# A minibinder for a Magnetospirillum response regulator receiver modulated diguanylate cyclase

A phenylalanine on a short strand is the landmark of this site, with helices and charged side chains around it. It belongs to a response regulator receiver modulated diguanylate cyclase from Magnetospirillum, and the sequence here may be a single domain of that protein. All structures and binding changes below are model predictions, not observations.

Target: MVMTDPIRILIVDDEPANIQILHAAVSPLGPVQFARSGEQALKLARANPPDVVLLDVVMPDLDGFAVTRALRADPATAGMMVVLVSGSSADADVECGLESGADDFIAKPVAPALIRQRVRLLAELAHRRR

Starting binder, 77 residues: SKPYEIKVDIDEDDGKYDLLIELPAIDATTPEGRRRKELVDKKFAENPDKLLKPEYPSKAEAEKAAAEIRDLGKELN

Co-folded model of the target and the binder:
């Protein structure tokens, strides 16, 4: 199936400037929700399920690894595509991301075309698993 | 084209009020979409808390904020 449906996206980051950057990049792909904390992200994911979650690693309440594990633990959200976004050392974060169950890991700064490509690919994979 | 309508719900949790906001897609390949993208980007830069403040201490404040966000959606039309 060619991906013609809007992709529902949740952006999670405690810094508004980072949310703005990601929104500007992905807004052509579909509707976008925002969360500024890990707990808010879990609430939104359950109430209005996205196809793809763009999830910052470093957050004060629940970090991105903890949020990913929580999404995977709940059957209602376990199938969501999760992209971790990180400004820290990629090797250690990649290992933690794989252990938490994330589908992809992107280092900051994020190129807009790259994130759009990754979101499209993951949304297509999610569609095929159905 | 269809109206640009920002979806806003209010959720009460433990005496606090969260805004659940969803912005429709913006197709920047059209002149209308480019205008919408520029305005949304400007609103983020001018006052990020209008779109991104996660919780409000009262229902009245949450309702006022939700109304202001819906009015922003009308401005984008």
């Amino acid at each position: 199936m060619v991906m013609t449906d809007p992709i529902r996206i949740l952006i999670v980051d405690d810094e508004p400037a980072n949310i703005q950057i990601l929104h500007a990049a992905v807004s052509p792909l579909g509707p976008v929700q925002f969360a500024r904390s890990g707990e808010q992200a879990l609430k939104l994911a359950r109430a209005n399920p996205p196809d793809v979650v763009l999830l910052d690693v470093v957050m004060p309440d629940l970090d991105g690894f903890a949020v990913t594990r929580a999404l995977r633990a709940d059957p209602a959200t376990a199938g969501m595509m999760v992209v971790l976004v990180s400004g820290s050392s990629a090797d250690a974060d990649v290992e933690c991301g794989l252990e938490s169950g994330a589908d992809d890991f992107i280092a900051k700064p994020v190129a807009p075309a790259l994130i759009r490509q990754r979101v499209r690919l993951l949304a297509e994979l999610a569609h095929r698993r159905r | 084209s269809k109206p640009y309508e920002i979806k806003v719900d209010i959720d009460e949790d433990d005496g606090k009020y969260d805004l659940l906001i969803e912005l429709p897609a913006i197709d920047a390949t059209t002149p209308e979409g480019r205008r919408r993208k520029e305005l949304v980007d400007k609103k983020f830069a001018e006052n990020p808390d209008k779109l991104l403040k996660p919780e409000y201490p009262s229902k009245a404040e949450a309702e006022k904020a939700a109304a202001e966000i819906r009015d922003l959606g009308k401005e984008l039309n």

The binder's second strand pairs with target V32, while binder L23, F44 and L52 gather around that phenylalanine, F34. Binder D11, D13 and D18 form salt bridges with target K43. Each design is compared with the reference, the best binder so far.

## The strand pairing and the F34 patch

Design 1 replaces E with D at position 22, A with P at 25 and L with S at 52. Engineered into the reference, these replacements are predicted to loosen binding greatly. Binder D22 keeps the salt bridge to target R8 but loses P31, Q33 and N48. Binder P25 adds target P31, while the small, polar S52 gives up target P16 and F34. Either shortened side chain could be responsible.

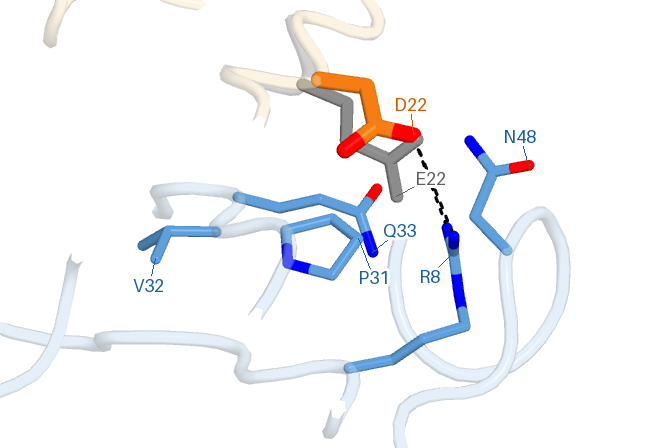
E to D at position 22 near target R8, P31, Q33 and N48, with the old side chain gray, the new one orange and target residues blue. Throughout, dashed lines are the polar contacts of just the one model drawn; the discussion ignores those that don't recur across predictions.

Design 2 combines D to G at position 13, L to A at 23 and I to H at 26. The change is predicted to hurt binding. Binder G13 cannot bridge to target K43, and A23 retains target V32 and F34 but no longer reaches H23. Binder H26 holds target S27 as before, so the lost contacts at 13 and 23 are likelier causes.

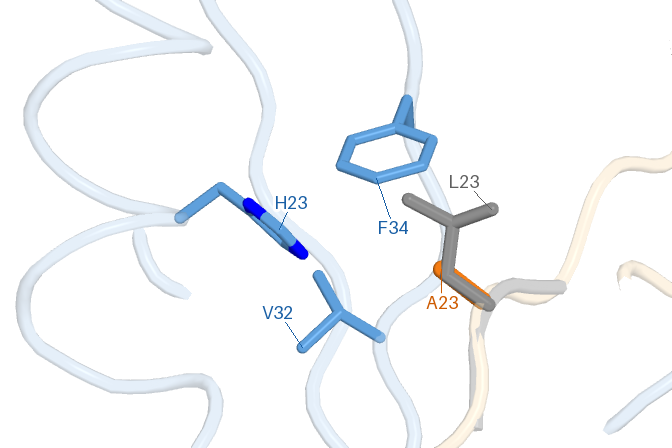
L to A at position 23, beside target H23, V32 and F34.

Design 3 carries D to E at position 18, L to P at 19 and L to R at 52. This variant loses much of its predicted affinity. Binder E18 still pairs with target K43. Binder R52 leaves target F34 and brings positive charge near target R36. Proline at 19, lacking a backbone NH, may also disturb the binder's strand.

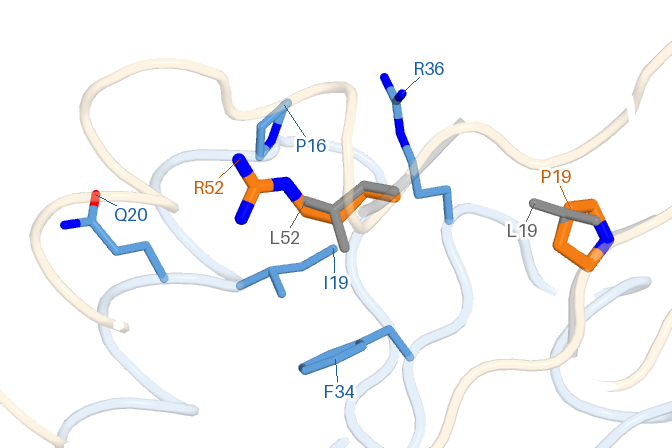
L to R at position 52 and L to P at 19, with target P16, I19, F34 and R36.

## Around target K43, Q20 and S27

Design 4 makes D to E at position 18 alone. In the reference, this replacement preserves predicted binding. The longer acid keeps its salt bridge to target K43, which points to the other two replacements as the trouble in design 3.

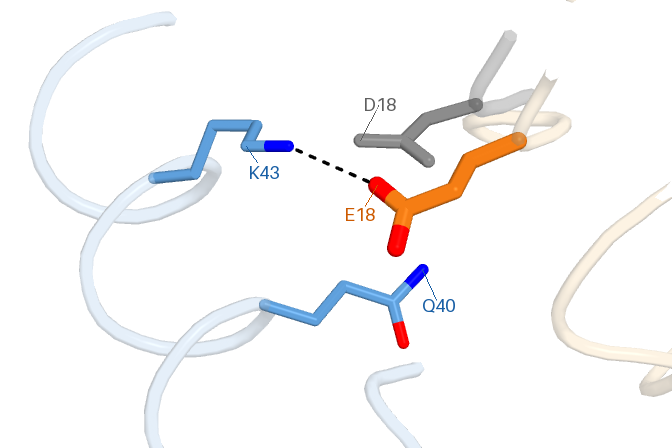
D to E at position 18, beside target Q40 and K43.

Design 5 changes D to V at position 41, which is predicted to be neutral for binding. The binder's first helix loses a backbone-mediated hydrogen bond to target Q20, and binder L23 slips off target H23. Neither contact appears essential here.

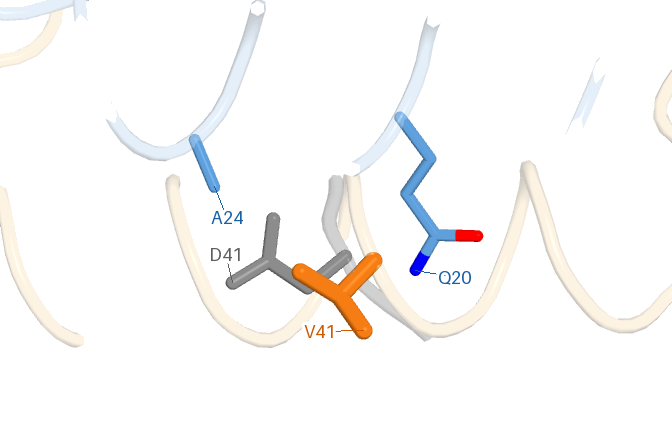
D to V at position 41, beside target Q20 and A24.

Design 6 combines I to V at position 26, D to V at 41 and L to I at 52. The variant's computed affinity falls sharply. Binder V26 keeps its backbone bond to target S27 but stops packing there, and I52 misses target F34. Since V41 is tolerated alone, suspicion falls on these two. Isoleucine branches closer to the backbone than leucine and may fit this patch poorly.

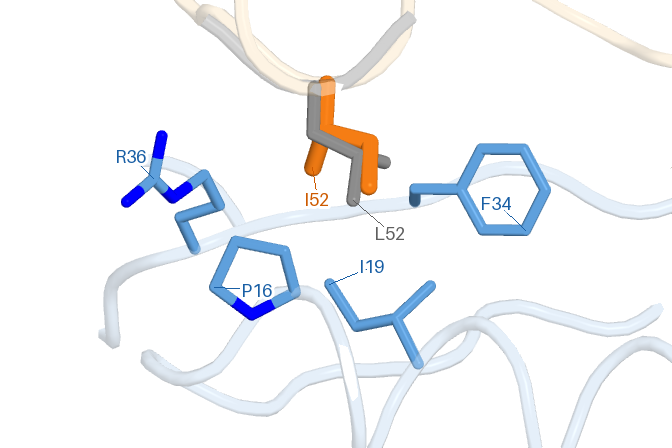
L to I at position 52, among target P16, I19, F34 and R36.

Design 7 changes I to M at position 26, which leaves modelled binding about where it was. The backbone bond to target S27 survives, and the flexible methionine takes over the contact with target H23 from binder L23. The trade appears even.

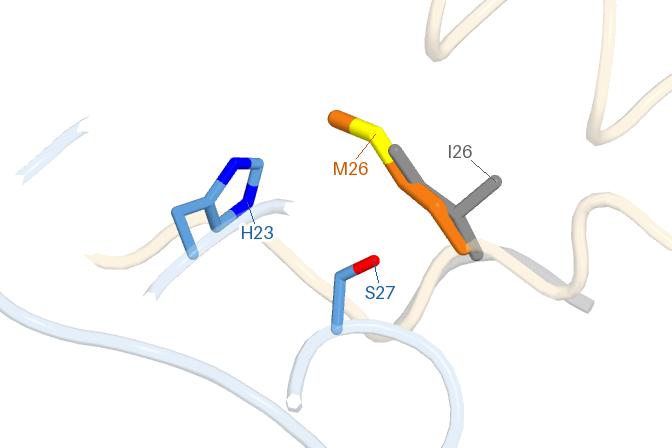
I to M at position 26, beside target H23 and S27.

## The rim of the site

Design 8 introduces E to W at position 22, L to Q at 23 and A to S at 45. Together they are predicted to hurt binding badly. Binder W22 spreads across the target from R8 to P50 but sacrifices the R8 salt bridge and N48 hydrogen bond. Binder Q23 loses target H23. The broader packing, and a new hydrogen bond from binder S45 to target Q20, apparently do not compensate.

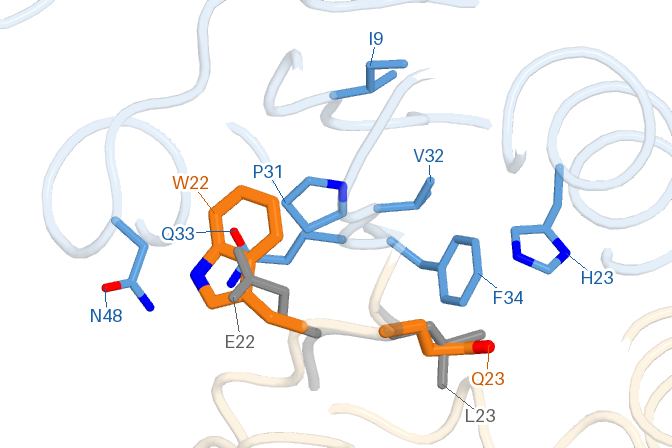
E to W at position 22 and L to Q at 23, with target H23, P31, Q33, F34 and N48.

Design 9 carries L to Q at position 19, A to H at 25 and P to Y at 54. The variant is expected to lose considerable affinity. Binder H25 hydrogen-bonds to the backbone of target P28, and Y54 lies against target R36 and Q40. The whole binder shifts, however, suggesting that the larger side chains do not fit the original arrangement.

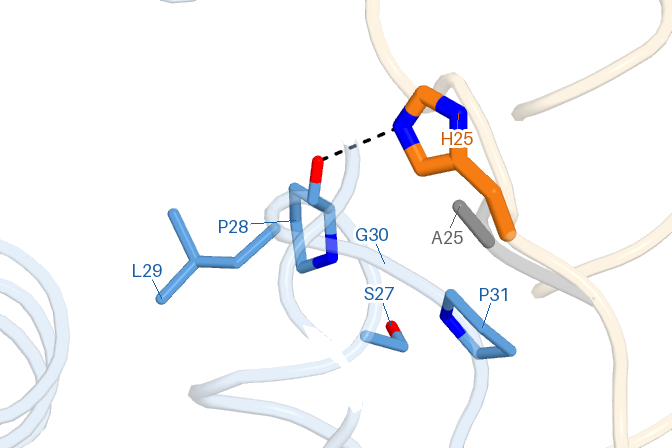
A to H at position 25, beside target residues S27 through P31.

Design 10 changes D to W at position 11. Built into the reference, it preserves predicted binding. A salt bridge to target K43 gives way to packing on target A47, perhaps affordable because the binder has other acids near that lysine.

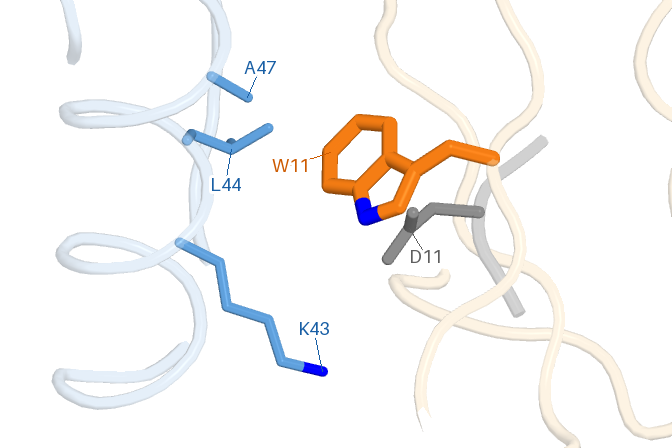
D to W at position 11, beside target K43, L44 and A47.

Design 11 makes E to D at position 22 alone, and the change severely hurts predicted binding. One methylene shorter, aspartate only grazes target R8, P31 and V32. Binder I26, P48 and L52 also lose packing, so the poorer fit seems to spread along the interface. This replacement could by itself account for design 1.

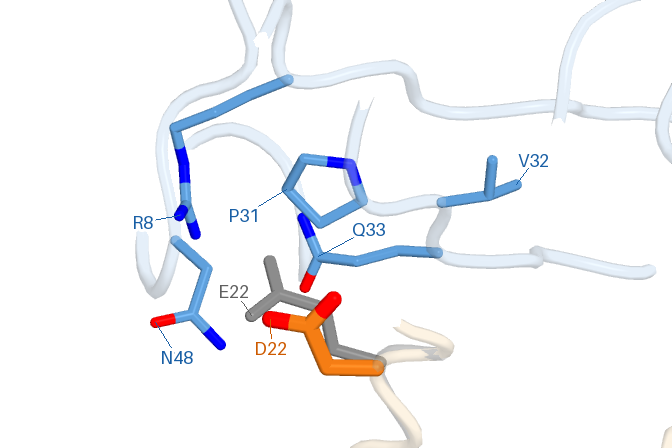
E to D at position 22, with target R8, P31, V32, Q33 and N48.

## The H23 face and its neighbours

Design 12 combines L to F at position 23, P to S at 48 and P to K at 54. The variant gains predicted affinity and becomes the reference, carrying all three forward. Binder F23 keeps leucine's partners, with a ring that may better suit target H23 and F34. Binder S48 lets go of target P16, and K54 only brushes target R36 and S37. Elsewhere, binder A28 and K37 settle against target P28, while binder D49 loses its salt bridge to target R36. No single replacement can be credited.

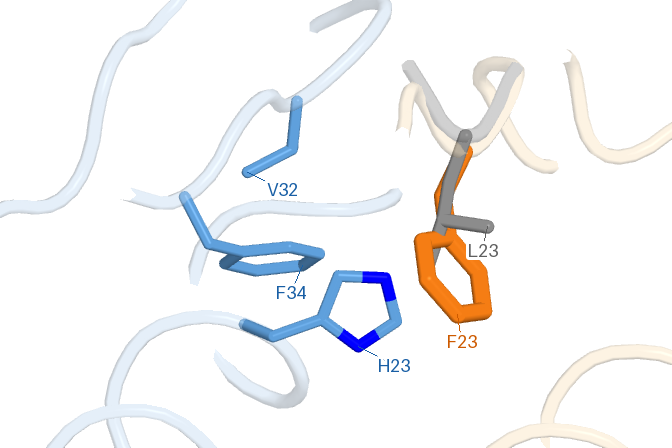
L to F at position 23, beside target H23, V32 and F34.

Design 13 brings D to N at position 11, I to K at 26 and A to V at 28. In the new reference, they are predicted to loosen binding markedly. Binder N11 loses the salt bridge to target K43, though design 10 tolerates that loss. Binder K26 adds a hydrogen bond to target H23, and V28 still rests on target P28. These contacts do not explain the drop.

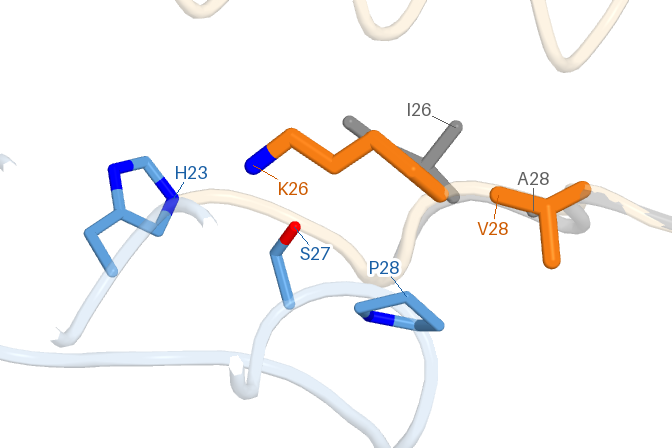
I to K at position 26 and A to V at 28, with target H23, S27 and P28.

Design 14 changes F to Q at position 23, R to L at 36 and K to R at 37. This hurts computed binding. Binder Q23 keeps the same partners but offers them less nonpolar surface, a plausible cost. Binder R37 turns from target P28 toward H23 and S27, and binder D11 loses its salt bridge. Binder position 36 stays clear of the target.

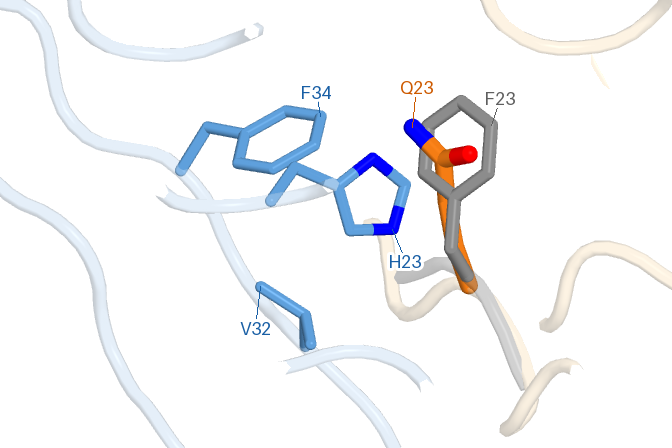
F to Q at position 23, beside target H23, V32 and F34.

Design 15 carries E to S at position 22, F to N at 23 and F to V at 44. The variant loses a large share of its predicted affinity. Binder S22 hardly reaches the target, N23 swaps packing on target H23 for a hydrogen bond, and V44 loses target I19 and F34. Removing both rings probably leaves the hydrophobic centre underfilled.

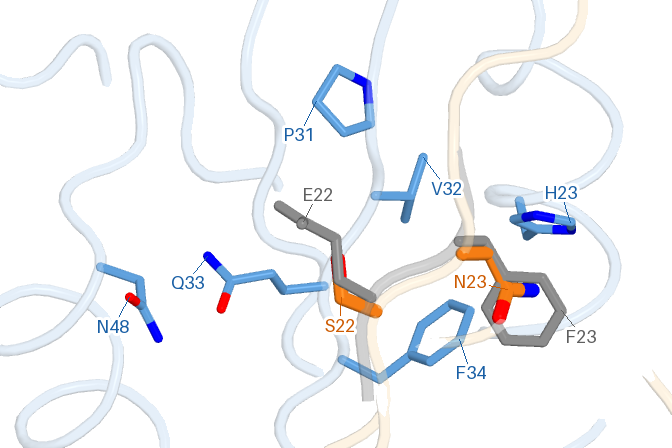
F to N at position 23 and E to S at 22, with target H23, P31, Q33 and F34.

Design 16 introduces E to L at position 22, A to Q at 25 and I to K at 26. Binding is predicted to loosen greatly. The binder slides, putting its L22 on target L44 and its Q25 near target R8. The backbone bonds to target V32 and S27 both disappear, and this loss of register is the likely cost.

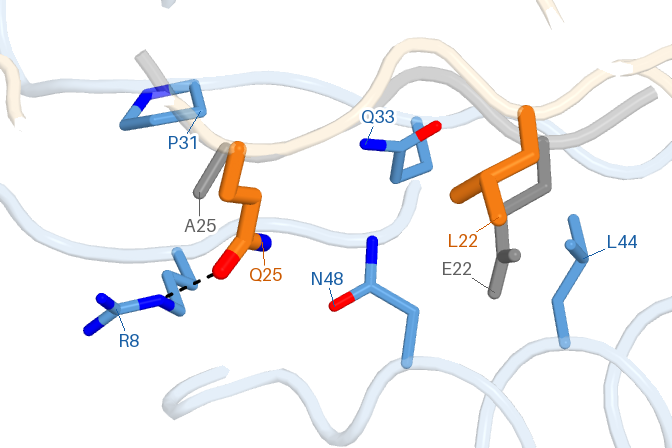
E to L at position 22 and A to Q at 25, with target R8, P31, Q33, L44 and N48 and the old binder overlaid on the new pose.

Design 17 combines E to N at position 22, F to M at 23 and L to A at 52. The change is neutral for predicted binding. Binder N22 retains target Q33, and M23 keeps all of phenylalanine's partners. Binder A52 loses target I19 and F34, but binder I21 now packs on F34 and may compensate. Positions 22 and 52 can therefore vary in some combinations.

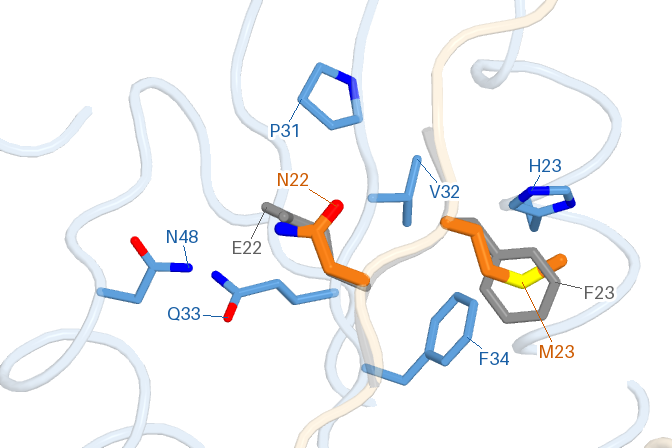
F to M at position 23 and E to N at 22, with target H23, P31, Q33 and F34.

## The helix at target P16

Design 18 changes S to R at position 48. The variant gains predicted affinity and becomes the reference. Where serine makes no lasting contact, arginine lies along target P16, A17 and Q20 and hydrogen-bonds to Q20. Its long aliphatic stem and polar tip seem well matched to this partly polar surface.

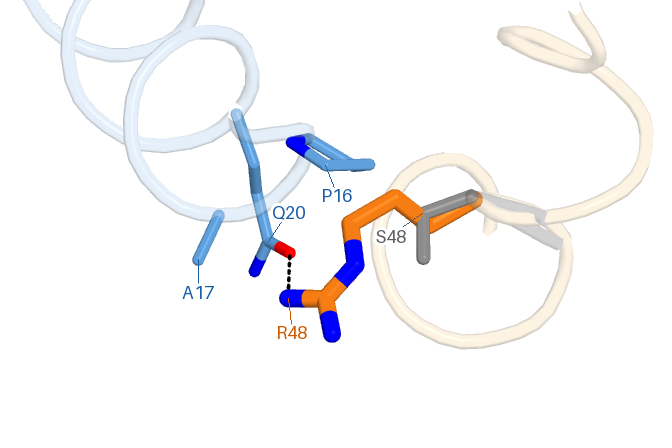
S to R at position 48, beside target P16, A17 and Q20.

Design 19 changes L to E at position 52. Placed in the reference, it is predicted to loosen binding substantially. Glutamate touches target P16, I19 and R36 but loses F34, and forms no salt bridge with R36. A charge against this nonpolar patch probably pays for shedding water with little in return.

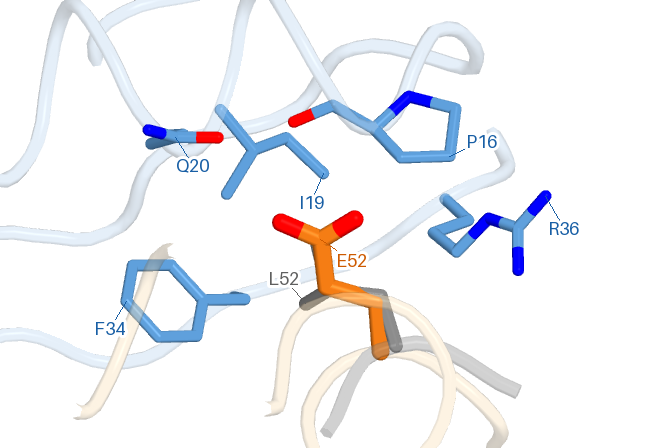
L to E at position 52, among target P16, I19, F34 and R36.

## What the target wants

The best binder is design 18, with a confidently modelled interface and predicted binding far better than the start. It carries L to F at position 23, P to R at 48 and P to K at 54.

Final binder: SKPYEIKVDIDEDDGKYDLLIEFPAIDATTPEGRRRKELVDKKFAENRDKLLKKEYPSKAEAEKAAAEIRDLGKELN

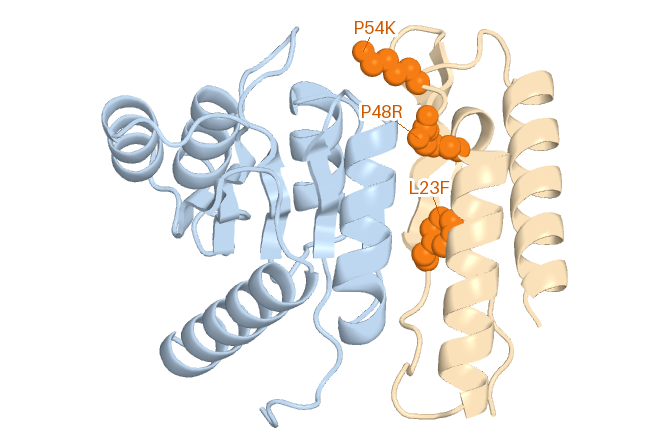
The final complex, with the target pale blue, the binder pale orange and side chains that differ from the start as orange spheres.

The predictions favor a binder that keeps its backbone bonds to target V32 and S27 and covers target F34 with nonpolar side chains. That means phenylalanine or perhaps methionine at binder position 23, phenylalanine at 44 and leucine at 52, although the case for 44 rests on its contacts and one combined design. Arginine at 48 extends the interface onto target P16, A17 and Q20. Glutamate at 22 reaches target R8, P31 and Q33, and alanine at 25 suits the spot beside target G30. Acids complement target K43, although binder positions 11 and 18 each tolerate a change, as does 41 on the helix.

The predictions argue against aspartate at 22 and charge at 52 and, less directly, against polar or very small residues at 23 and bulk at 25. Added contacts seem to count for little when they come with a shift of the binder or less cover for target F34.